# Tuning a nanobody against a Caulobacteraceae PAS domain

The starting design is a 120-residue nanobody, modelled against a PAS domain-containing protein from Caulobacteraceae.

Target: MLDYLARQYADSDTAVVITDVDFSATGPKILFSNAAAERMTGYAPSEMIGRTPRMLQGAGTTLAARKALARAIRRDDRSTVVIRNYRKNGEPYDCAISVQILRDAAGAPTLALAFEQERPIRAGRRRTFGD

Starting nanobody: QVQLQESGGGSVQAGGSLRLSCVASGSTSSIEIMDWYRQAPGKQRELVAGIFSGGVTFYGDFVKGRFTISRDNAKNTVYLQMDSLKPEDTAVYYCAALVLSPRGPPENYWGHGTQVTVSS

In silico complex, binder last:
């Protein structure tokens, strides 16, 4: 399953990250990331594999966004969640993520696949007062 | 935009079989996953089966080999073959599609659902 999906998405224009399903405090662990994910994050696959996707989060990543992502994964409903991530160079970006849990024929979860797309930044003036 | 139309629902006795179909139309070249979900009254919607554009399949935890998803690329259609049906399989079955685009977020599209009723 992993090798097939890795070949399918290796050169996709969409950023793809595949992890194991150990959602304990130390996981999940990244097993694959593609060239589009490297362009988005600034991390090469060798820098991401073996680490957790939380490596992309930072001070601006809200608890609400983390909870929304966890809920989407638990419900297995593939809903898209926007979360603030950080590139290797520290630049923040908003990331729209859809996660698919992949189960084998016995129904056991084996992989989590994330499709990720950077949201365009807002054009125009910033809100600097509560109007 | 993607439109999804389910068919093949109905009533069957326990131990029977049904085949659901879902036809996709519109911008179908951007579909990365087509899948089936189900929702019984008073329950949360749950994954039944899915298929990637590349042909990899995956299943919900309760399926245990009883259901098979397949695809006919020429018809933009996915099928759910449901065998050994049980009364607990009674639900509305929804087709869904995950669409990727180069410039937008991943988007899920949903069909209207088809009722499956399994009587003992």
């Amino acid at each position: 399953m992993l090798d097939y999906l890795a070949r399918q998405y290796a050169d996709s224009d969409t950023a793809v990250v595949i992890t194991d399903v150990d959602f304990s405090a130390t996981g999940p662990k990244i097993l694959f990331s593609n060239a589009a994910a490297e362009r988005m994050t600034g991390y090469a696959p060798s820098e991401m594999i073996g680490r957790t996707p939380r490596m992309l989060q930072g001070a601006g990543t809200t608890l609400a966004a983390r909870k929304a992502l966890a809920r989407a994964i638990r419900r297995d409903d593939r809903s898209t969640v926007v979360i603030r991530n950080y590139r290797k160079n520290g630049e923040p970006y908003d990331c729209a993520i859809s996660v698919q849990i992949l189960r084998d024929a016995a129904g056991a979860p084996t992989l989590a696949l994330a499709f990720e797309q950077e949201r365009p930044i807002r054009a125009g003036r910033r809100r600097t007062f509560g109007d | 935009q993607v439109q999804l139309q389910e068919s093949g629902g109905g009533s069957v006795q326990a131990g029977g079989s049904l085949r659901l179909s879902c036809v996709a139309s519109g911008s179908t070249s951007s579909i990365e996953i087509m899948d089936w979900y189900r929702q019984a009254p008073g329950k949360q919607r749950e994954l039944v089966a899915g298929i990637f554009s590349g042909g990899v399949t995956f299943y919900g935890d309760f399926v245990k080999g009883r259901f098979t998803i397949s695809r006919d690329n020429a018809k933009n259609t996915v099928y759910l073959q449901m065998d050994s049906l049980k009364p607990e399989d009674t639900a509305v079955y929804y087709c869904a599609a995950l669409v990727l685009s180069p410039r937008g977020p991943p988007e899920n599209y949903w069909g209207h659902g088809t009722q499956v009723t399994v009587s003992s």

Numbering is sequential along each chain and follows no antibody scheme. Nothing here is measured in a lab: both the structures and the effects of substitutions are computer predictions.

In CDR1, Glu32 hydrogen-bonds to target Tyr9, and Asp35 forms a salt bridge with target Arg78. In CDR2, Phe52 rests against target Leu5, Tyr9, Leu102, Leu113 and Phe115, while Phe58 lies on target Gln100 and Leu102. CDR3 covers target Phe115 with Leu98, Leu100 and Pro106.

Each variant changes the nanobody and is compared with the baseline, the best design up to that point.

## Aspartate 35 to tyrosine, phenylalanine 52 to arginine, tyrosine 59 to serine, serine 101 to isoleucine

This variant is far less likely to bind, by the model, which cannot place it reliably. Putting a charge into Phe52's hydrophobic site is a plausible cause, as is replacing the salt bridge to target Arg78 with a bulky ring. The starting design remains the baseline.

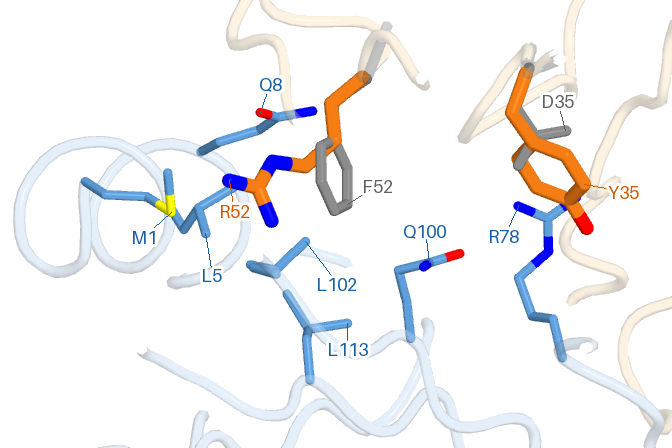
Phenylalanine 52 to arginine and aspartate 35 to tyrosine, overlaid on the earlier pose near target Leu5, Arg78 and Leu102 (old side chains gray, new orange, target blue). Each close-up shows one of several predicted models, with close polar atoms joined by dashes; the text counts only contacts that most of the models share.

## Aspartate 35 to serine

This substitution is expected to enhance affinity and is carried forward. The salt bridge with target Arg78 becomes a hydrogen bond, while nanobody Glu32 gains a hydrogen bond to target Gln8 and packing against Tyr9 and Phe115. Burying a carboxylate costs desolvation energy, so a small neutral partner may suit this spot better.

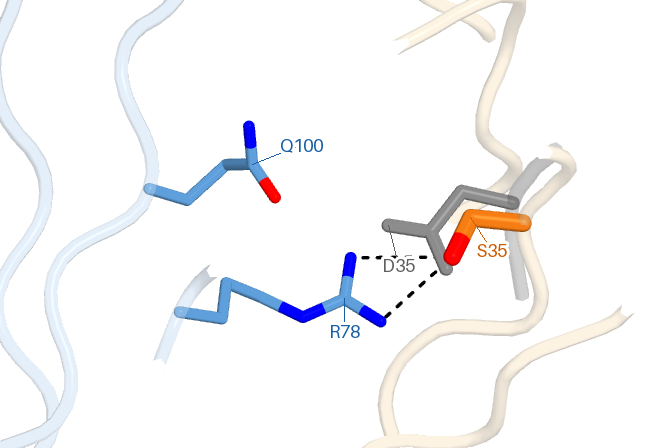
Aspartate 35 to serine, with target Arg78 and Gln100.

## Leucine 100 to phenylalanine, arginine 103 to glutamate

The pair is predicted to impair binding and is dropped. The new ring touches target Thr14 and Phe115, as leucine does, and nanobody position 103 has no lasting contact either way. Elsewhere, nanobody Glu32 loses its recent gains and Tyr59 meets target residues 103 to 105, suggesting a shifted fit.

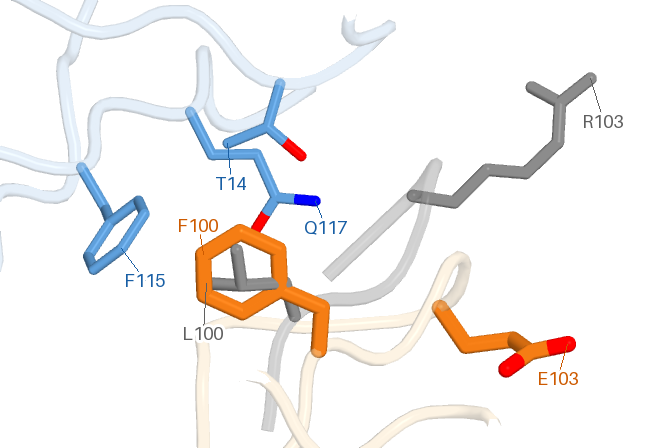
Leucine 100 to phenylalanine and arginine 103 to glutamate, with target Thr14, Phe115 and Gln117.

## Serine 35 to lysine

With lysine, the nanobody is expected to be a weaker binder, so serine stays. Lys35 hydrogen-bonds to target Gln100, but puts a positive charge beside target Arg78, where serine makes a hydrogen bond. Repulsion is a likely explanation, and nanobody Glu32 again loses contacts.

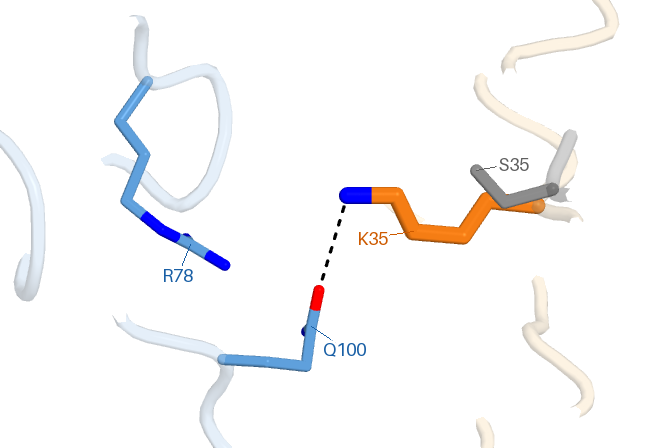
Serine 35 to lysine, with target Arg78 and Gln100.

## Glutamate 32 to serine, glycine 54 to lysine

Together these are predicted to improve binding, and both enter the baseline. Ser32 keeps the hydrogen bond to target Tyr9 but lacks glutamate's packing. Lys54 trades glycine's backbone bond to target Tyr4 for one to Gln8, and also lies against that residue.

Nanobody Phe52 and Ser53 engage target Gln8 too, while Ile33 and Ser35 let go of target Arg78. A closer fit to the helix carrying Gln8 may outweigh those losses, though neither substitution can be credited alone.

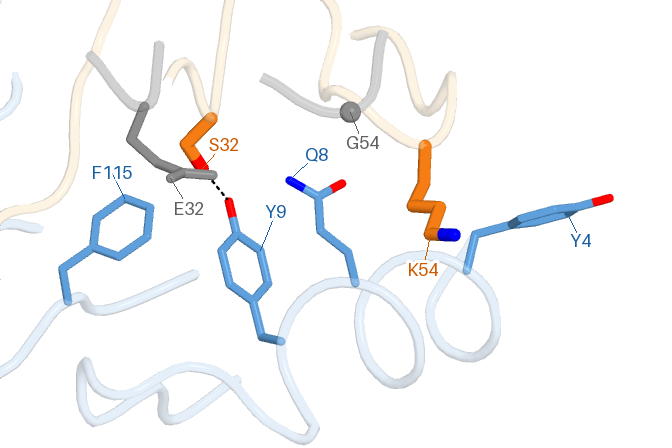
Glutamate 32 to serine and glycine 54 to lysine, with target Tyr4, Gln8, Tyr9 and Phe115.

## Serine 32 to glutamate, valine 56 to leucine, valine 99 to serine, arginine 103 to glycine

This combination is expected to be a stronger binder and becomes the baseline. The restored Glu32 hydrogen-bonds to target Gln8 and Tyr9 and again leans on Tyr9 and Phe115. Leu56 sits on target Tyr4 and Leu5, where valine touches Met1 and Leu5. Nanobody positions 99 and 103 contribute little direct contact before or after.

Nanobody Ile33 and Ser35 also regain target Arg78. Holding both the helix and the Arg78 loop may be the advantage, but the individual contributions are unresolved.

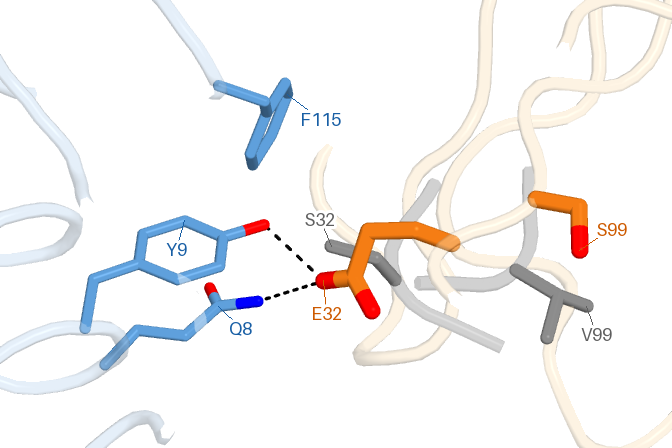
Serine 32 to glutamate and valine 99 to serine, with target Gln8, Tyr9 and Phe115.

## Proline 106 to alanine

This single change is expected to reduce affinity sharply, and proline is kept. The backbone hydrogen bond to target Thr80 survives, but packing against target Ala96, Ser98 and Phe115 disappears. The ring probably fills space over these strands, and may also hold CDR3 in shape.

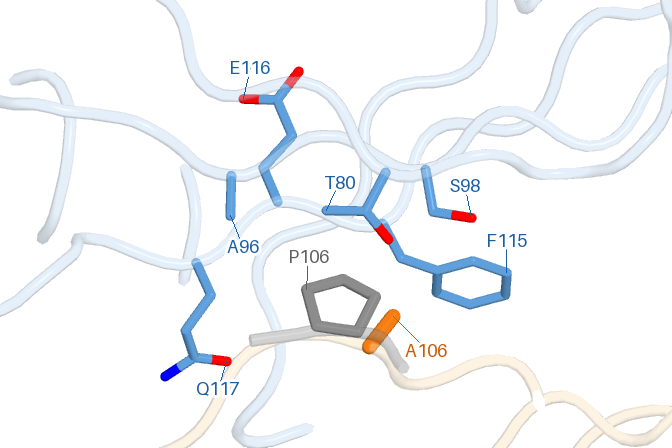
Proline 106 to alanine, with target Thr80, Ala96, Ser98 and Phe115.

## Phenylalanine 58 to tryptophan, leucine 100 to proline

The model makes this variant much less likely to bind, so it is discarded. Trp58 keeps phenylalanine's contact with target Leu102 but loses Gln100. Nanobody Pro100 gives up leucine's contact with target Phe115, and Glu32 leaves that ring too. Uncovering Phe115 may be costly, and proline could also distort the loop.

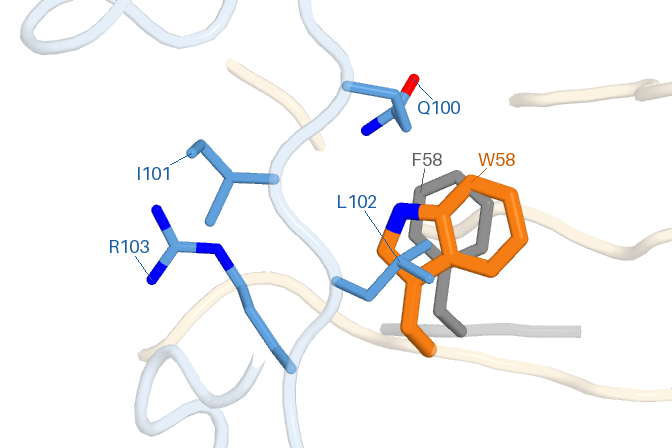
Phenylalanine 58 to tryptophan, with target Gln100, Ile101, Leu102 and Arg103.

## Leucine 98 to alanine, leucine 100 to arginine

Binding is predicted to be greatly impaired, and both leucines stay. In the baseline each touches target Phe115, with Leu98 also against target Arg78. Ala98 only grazes that arginine, and Arg100 finds no stable partner. Losing hydrophobic cover on Phe115 is the likely problem, despite new CDR2 contacts with the target helix.

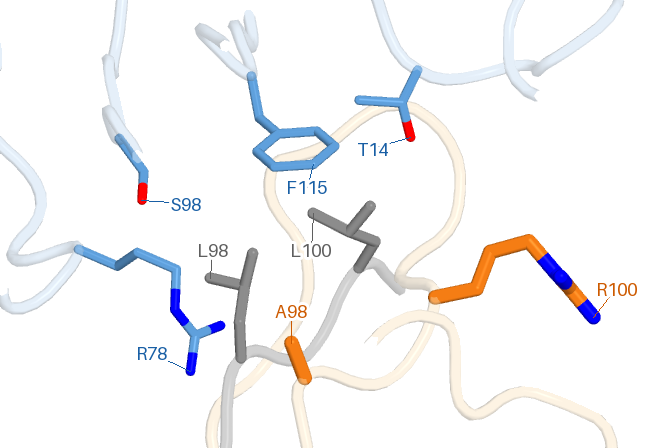
Leucine 98 to alanine and leucine 100 to arginine, with target Thr14, Arg78, Ser98 and Phe115.

## Isoleucine 33 to valine, serine 35 to tryptophan, phenylalanine 58 to tryptophan, leucine 100 to asparagine

By the model, this set is far less likely to bind, and it is not kept. No dependable complex emerges, so explanations are tentative. Trp35 might crowd target Arg78, while the shorter Val33 and polar Asn100 replace side chains that cover target Phe115.

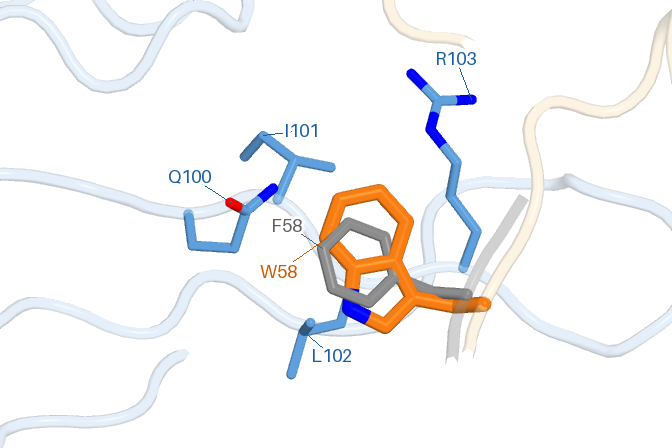
Phenylalanine 58 to tryptophan, overlaid on the earlier pose near target Gln100, Leu102 and Arg103.

## Lysine 54 to threonine

Predicted affinity is essentially unchanged, and the baseline keeps lysine. Threonine hydrogen-bonds to and nestles against target Tyr4 and Gln8, whereas lysine just lies against Gln8. Meanwhile, nanobody Ile33 loses target Arg78, and framework Arg45 loses its salt bridge to target Asp77. The gains and losses may cancel, and lysine's charge seems dispensable.

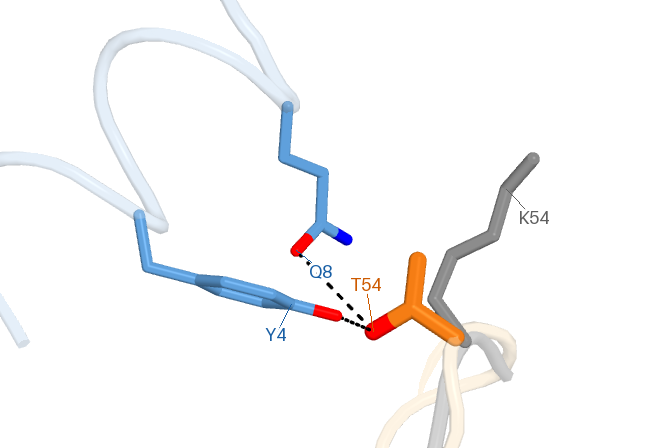
Lysine 54 to threonine, with target Tyr4 and Gln8.

## Phenylalanine 58 to aspartate

Aspartate is expected to reduce affinity and is not adopted. It forms a salt bridge with target Arg78 but abandons the ring's packing on target Gln100 and Leu102. The charge pair apparently cannot repay that loss, along with contacts lost by nanobody Glu32, Ile33 and Arg45.

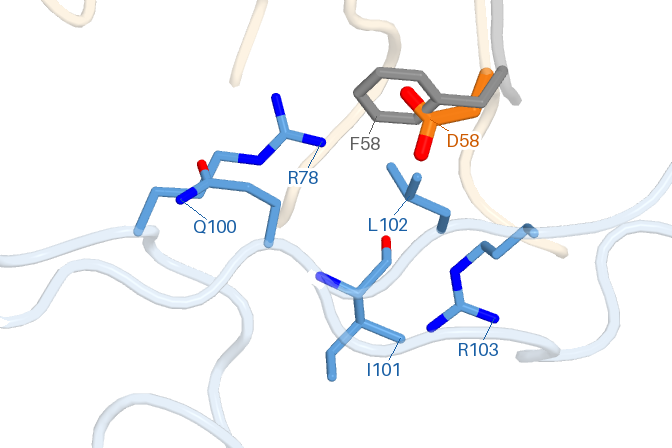
Phenylalanine 58 to aspartate, with target Arg78, Gln100 and Leu102.

## Serine 35 to tyrosine, leucine 98 to glutamine

The result is expected to be a much weaker binder, leaving the baseline unchanged. Tyr35 keeps a hydrogen bond to target Arg78 and adds one to Gln100. Gln98 still touches target Phe115, but swaps packing on Arg78 for hydrogen bonds to target Ser98 and Gln100.

Those new contacts alone do not explain the drop. Framework Tyr37 and Arg45 both lose target Asp77, so the bulky tyrosine may be displacing that loop.

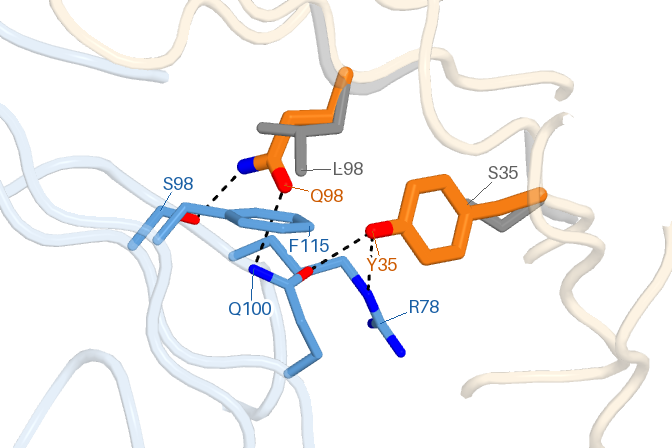
Leucine 98 to glutamine and serine 35 to tyrosine, with target Arg78, Ser98, Gln100 and Phe115.

## Serine 35 to glycine, phenylalanine 52 to leucine, phenylalanine 58 to asparagine, leucine 98 to valine

These smaller side chains are predicted to impair binding severely, and none is retained. Gly35 loses the hydrogen bond to target Arg78. Leu52 touches target Tyr9 in place of Leu5, Leu102 and Leu113, and Asn58 keeps target Leu102 but not Gln100. Val98 preserves leucine's partners. The interface is probably underfilled.

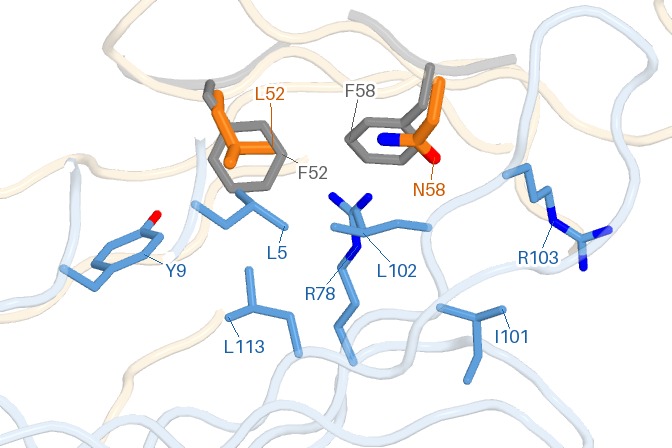
Phenylalanine 52 to leucine and phenylalanine 58 to asparagine, with target Leu5, Tyr9, Leu102 and Leu113.

## Glutamate 32 to leucine, serine 35 to glutamine, phenylalanine 52 to histidine, proline 106 to tyrosine

This variant is much less likely to bind, by the model, and is set aside with no trustworthy structure. Leu32 cannot make glutamate's side-chain hydrogen bonds, His52 brings polarity to a hydrophobic patch, and Gln35 and Tyr106 add bulk. Any of these could contribute.

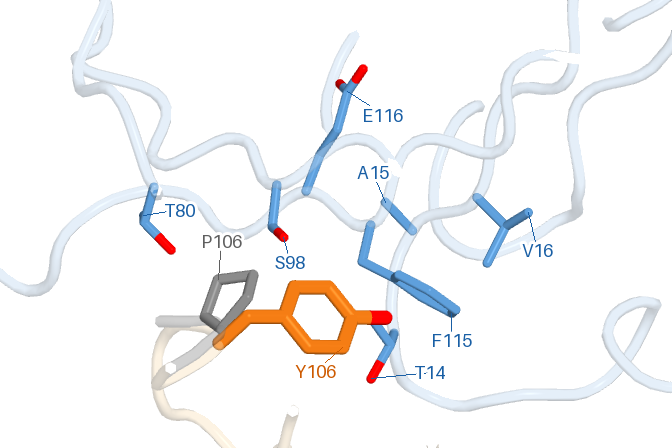
Proline 106 to tyrosine, overlaid on the earlier pose near target Thr80, Ser98 and Phe115.

## Isoleucine 33 to leucine, phenylalanine 58 to glutamate, leucine 100 to valine, glycine 104 to arginine

Affinity is expected to fall, so the baseline stands. Glu58 pairs with target Arg78, hydrogen-bonds to the backbone of target Arg103 and still touches Leu102, but loses Gln100. Leu33 keeps target Arg78 while losing Gln100 and Phe115. Val100 stays on target Phe115 and adds Thr14, and Arg104, like glycine, only brushes target Gln117. As with aspartate at position 58, a new salt bridge may not compensate for lost packing.

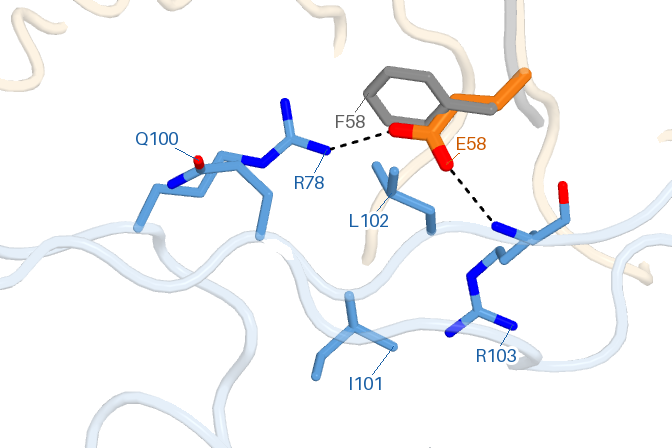
Phenylalanine 58 to glutamate, with target Arg78, Gln100, Leu102 and Arg103.

## Alanine 97 to glycine, asparagine 108 to leucine

A large reduction in affinity is expected, and neither substitution is kept. Asn108 hydrogen-bonds to both the backbone and side chain of target Arg78, whereas leucine can only rest against it. Gly97 loses alanine's faint contact with the same residue. Framework contacts with target Asp77 also vanish, suggesting a looser hold on the whole loop.

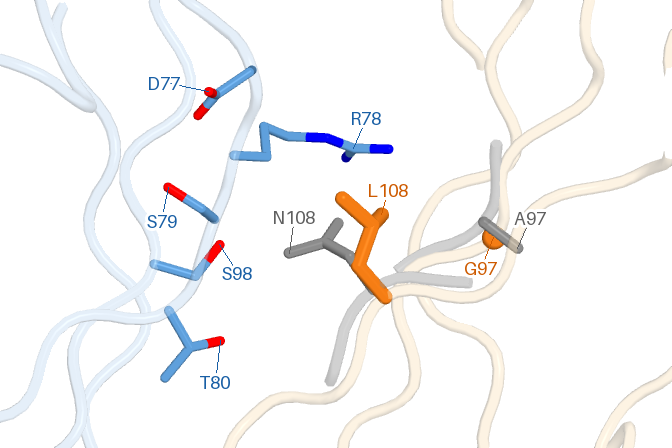
Asparagine 108 to leucine and alanine 97 to glycine, with target Asp77, Arg78 and Ser79.

## What this target wants from a binder

The best design carries aspartate 35 to serine, glycine 54 to lysine, valine 56 to leucine, valine 99 to serine and arginine 103 to glycine. It is expected to be a much stronger binder than the starting nanobody, and its interface is modelled with confidence.

Final nanobody: QVQLQESGGGSVQAGGSLRLSCVASGSTSSIEIMSWYRQAPGKQRELVAGIFSKGLTFYGDFVKGRFTISRDNAKNTVYLQMDSLKPEDTAVYYCAALSLSPGGPPENYWGHGTQVTVSS

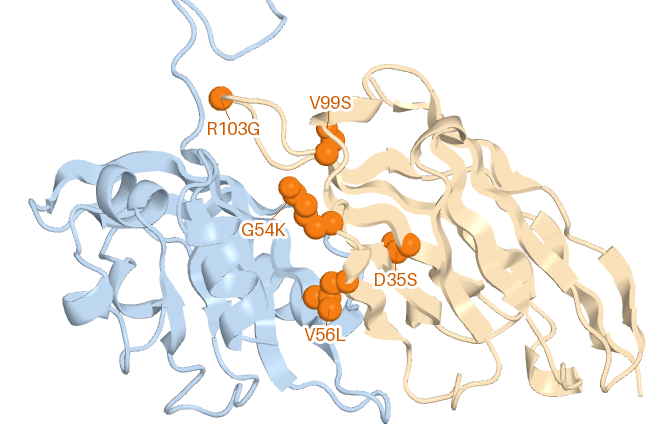
The final complex, with the target pale blue, the nanobody pale orange and side chains that differ from the start as orange spheres.

The predictions favor hydrophobic cover over the target's strands. Nanobody Ile33, Leu98, Leu100 and Pro106 surround target Phe115, while Phe52 and Phe58 share target Leu102. Single substitutions directly support the proline and Phe58, while evidence for the others comes from combinations.

At target Arg78, they favor neutral hydrogen-bonding partners: a small serine at nanobody position 35 and, less certainly, asparagine at 108. Framework Tyr37 and Arg45 hold the neighboring target Asp77. Along the target helix, nanobody Glu32 and Leu56 fit well, and position 54 accepts lysine or threonine.

The predictions argue against charge or bulk at nanobody position 35, against stripping the cover from target Phe115, and against trading aromatic packing for a salt bridge.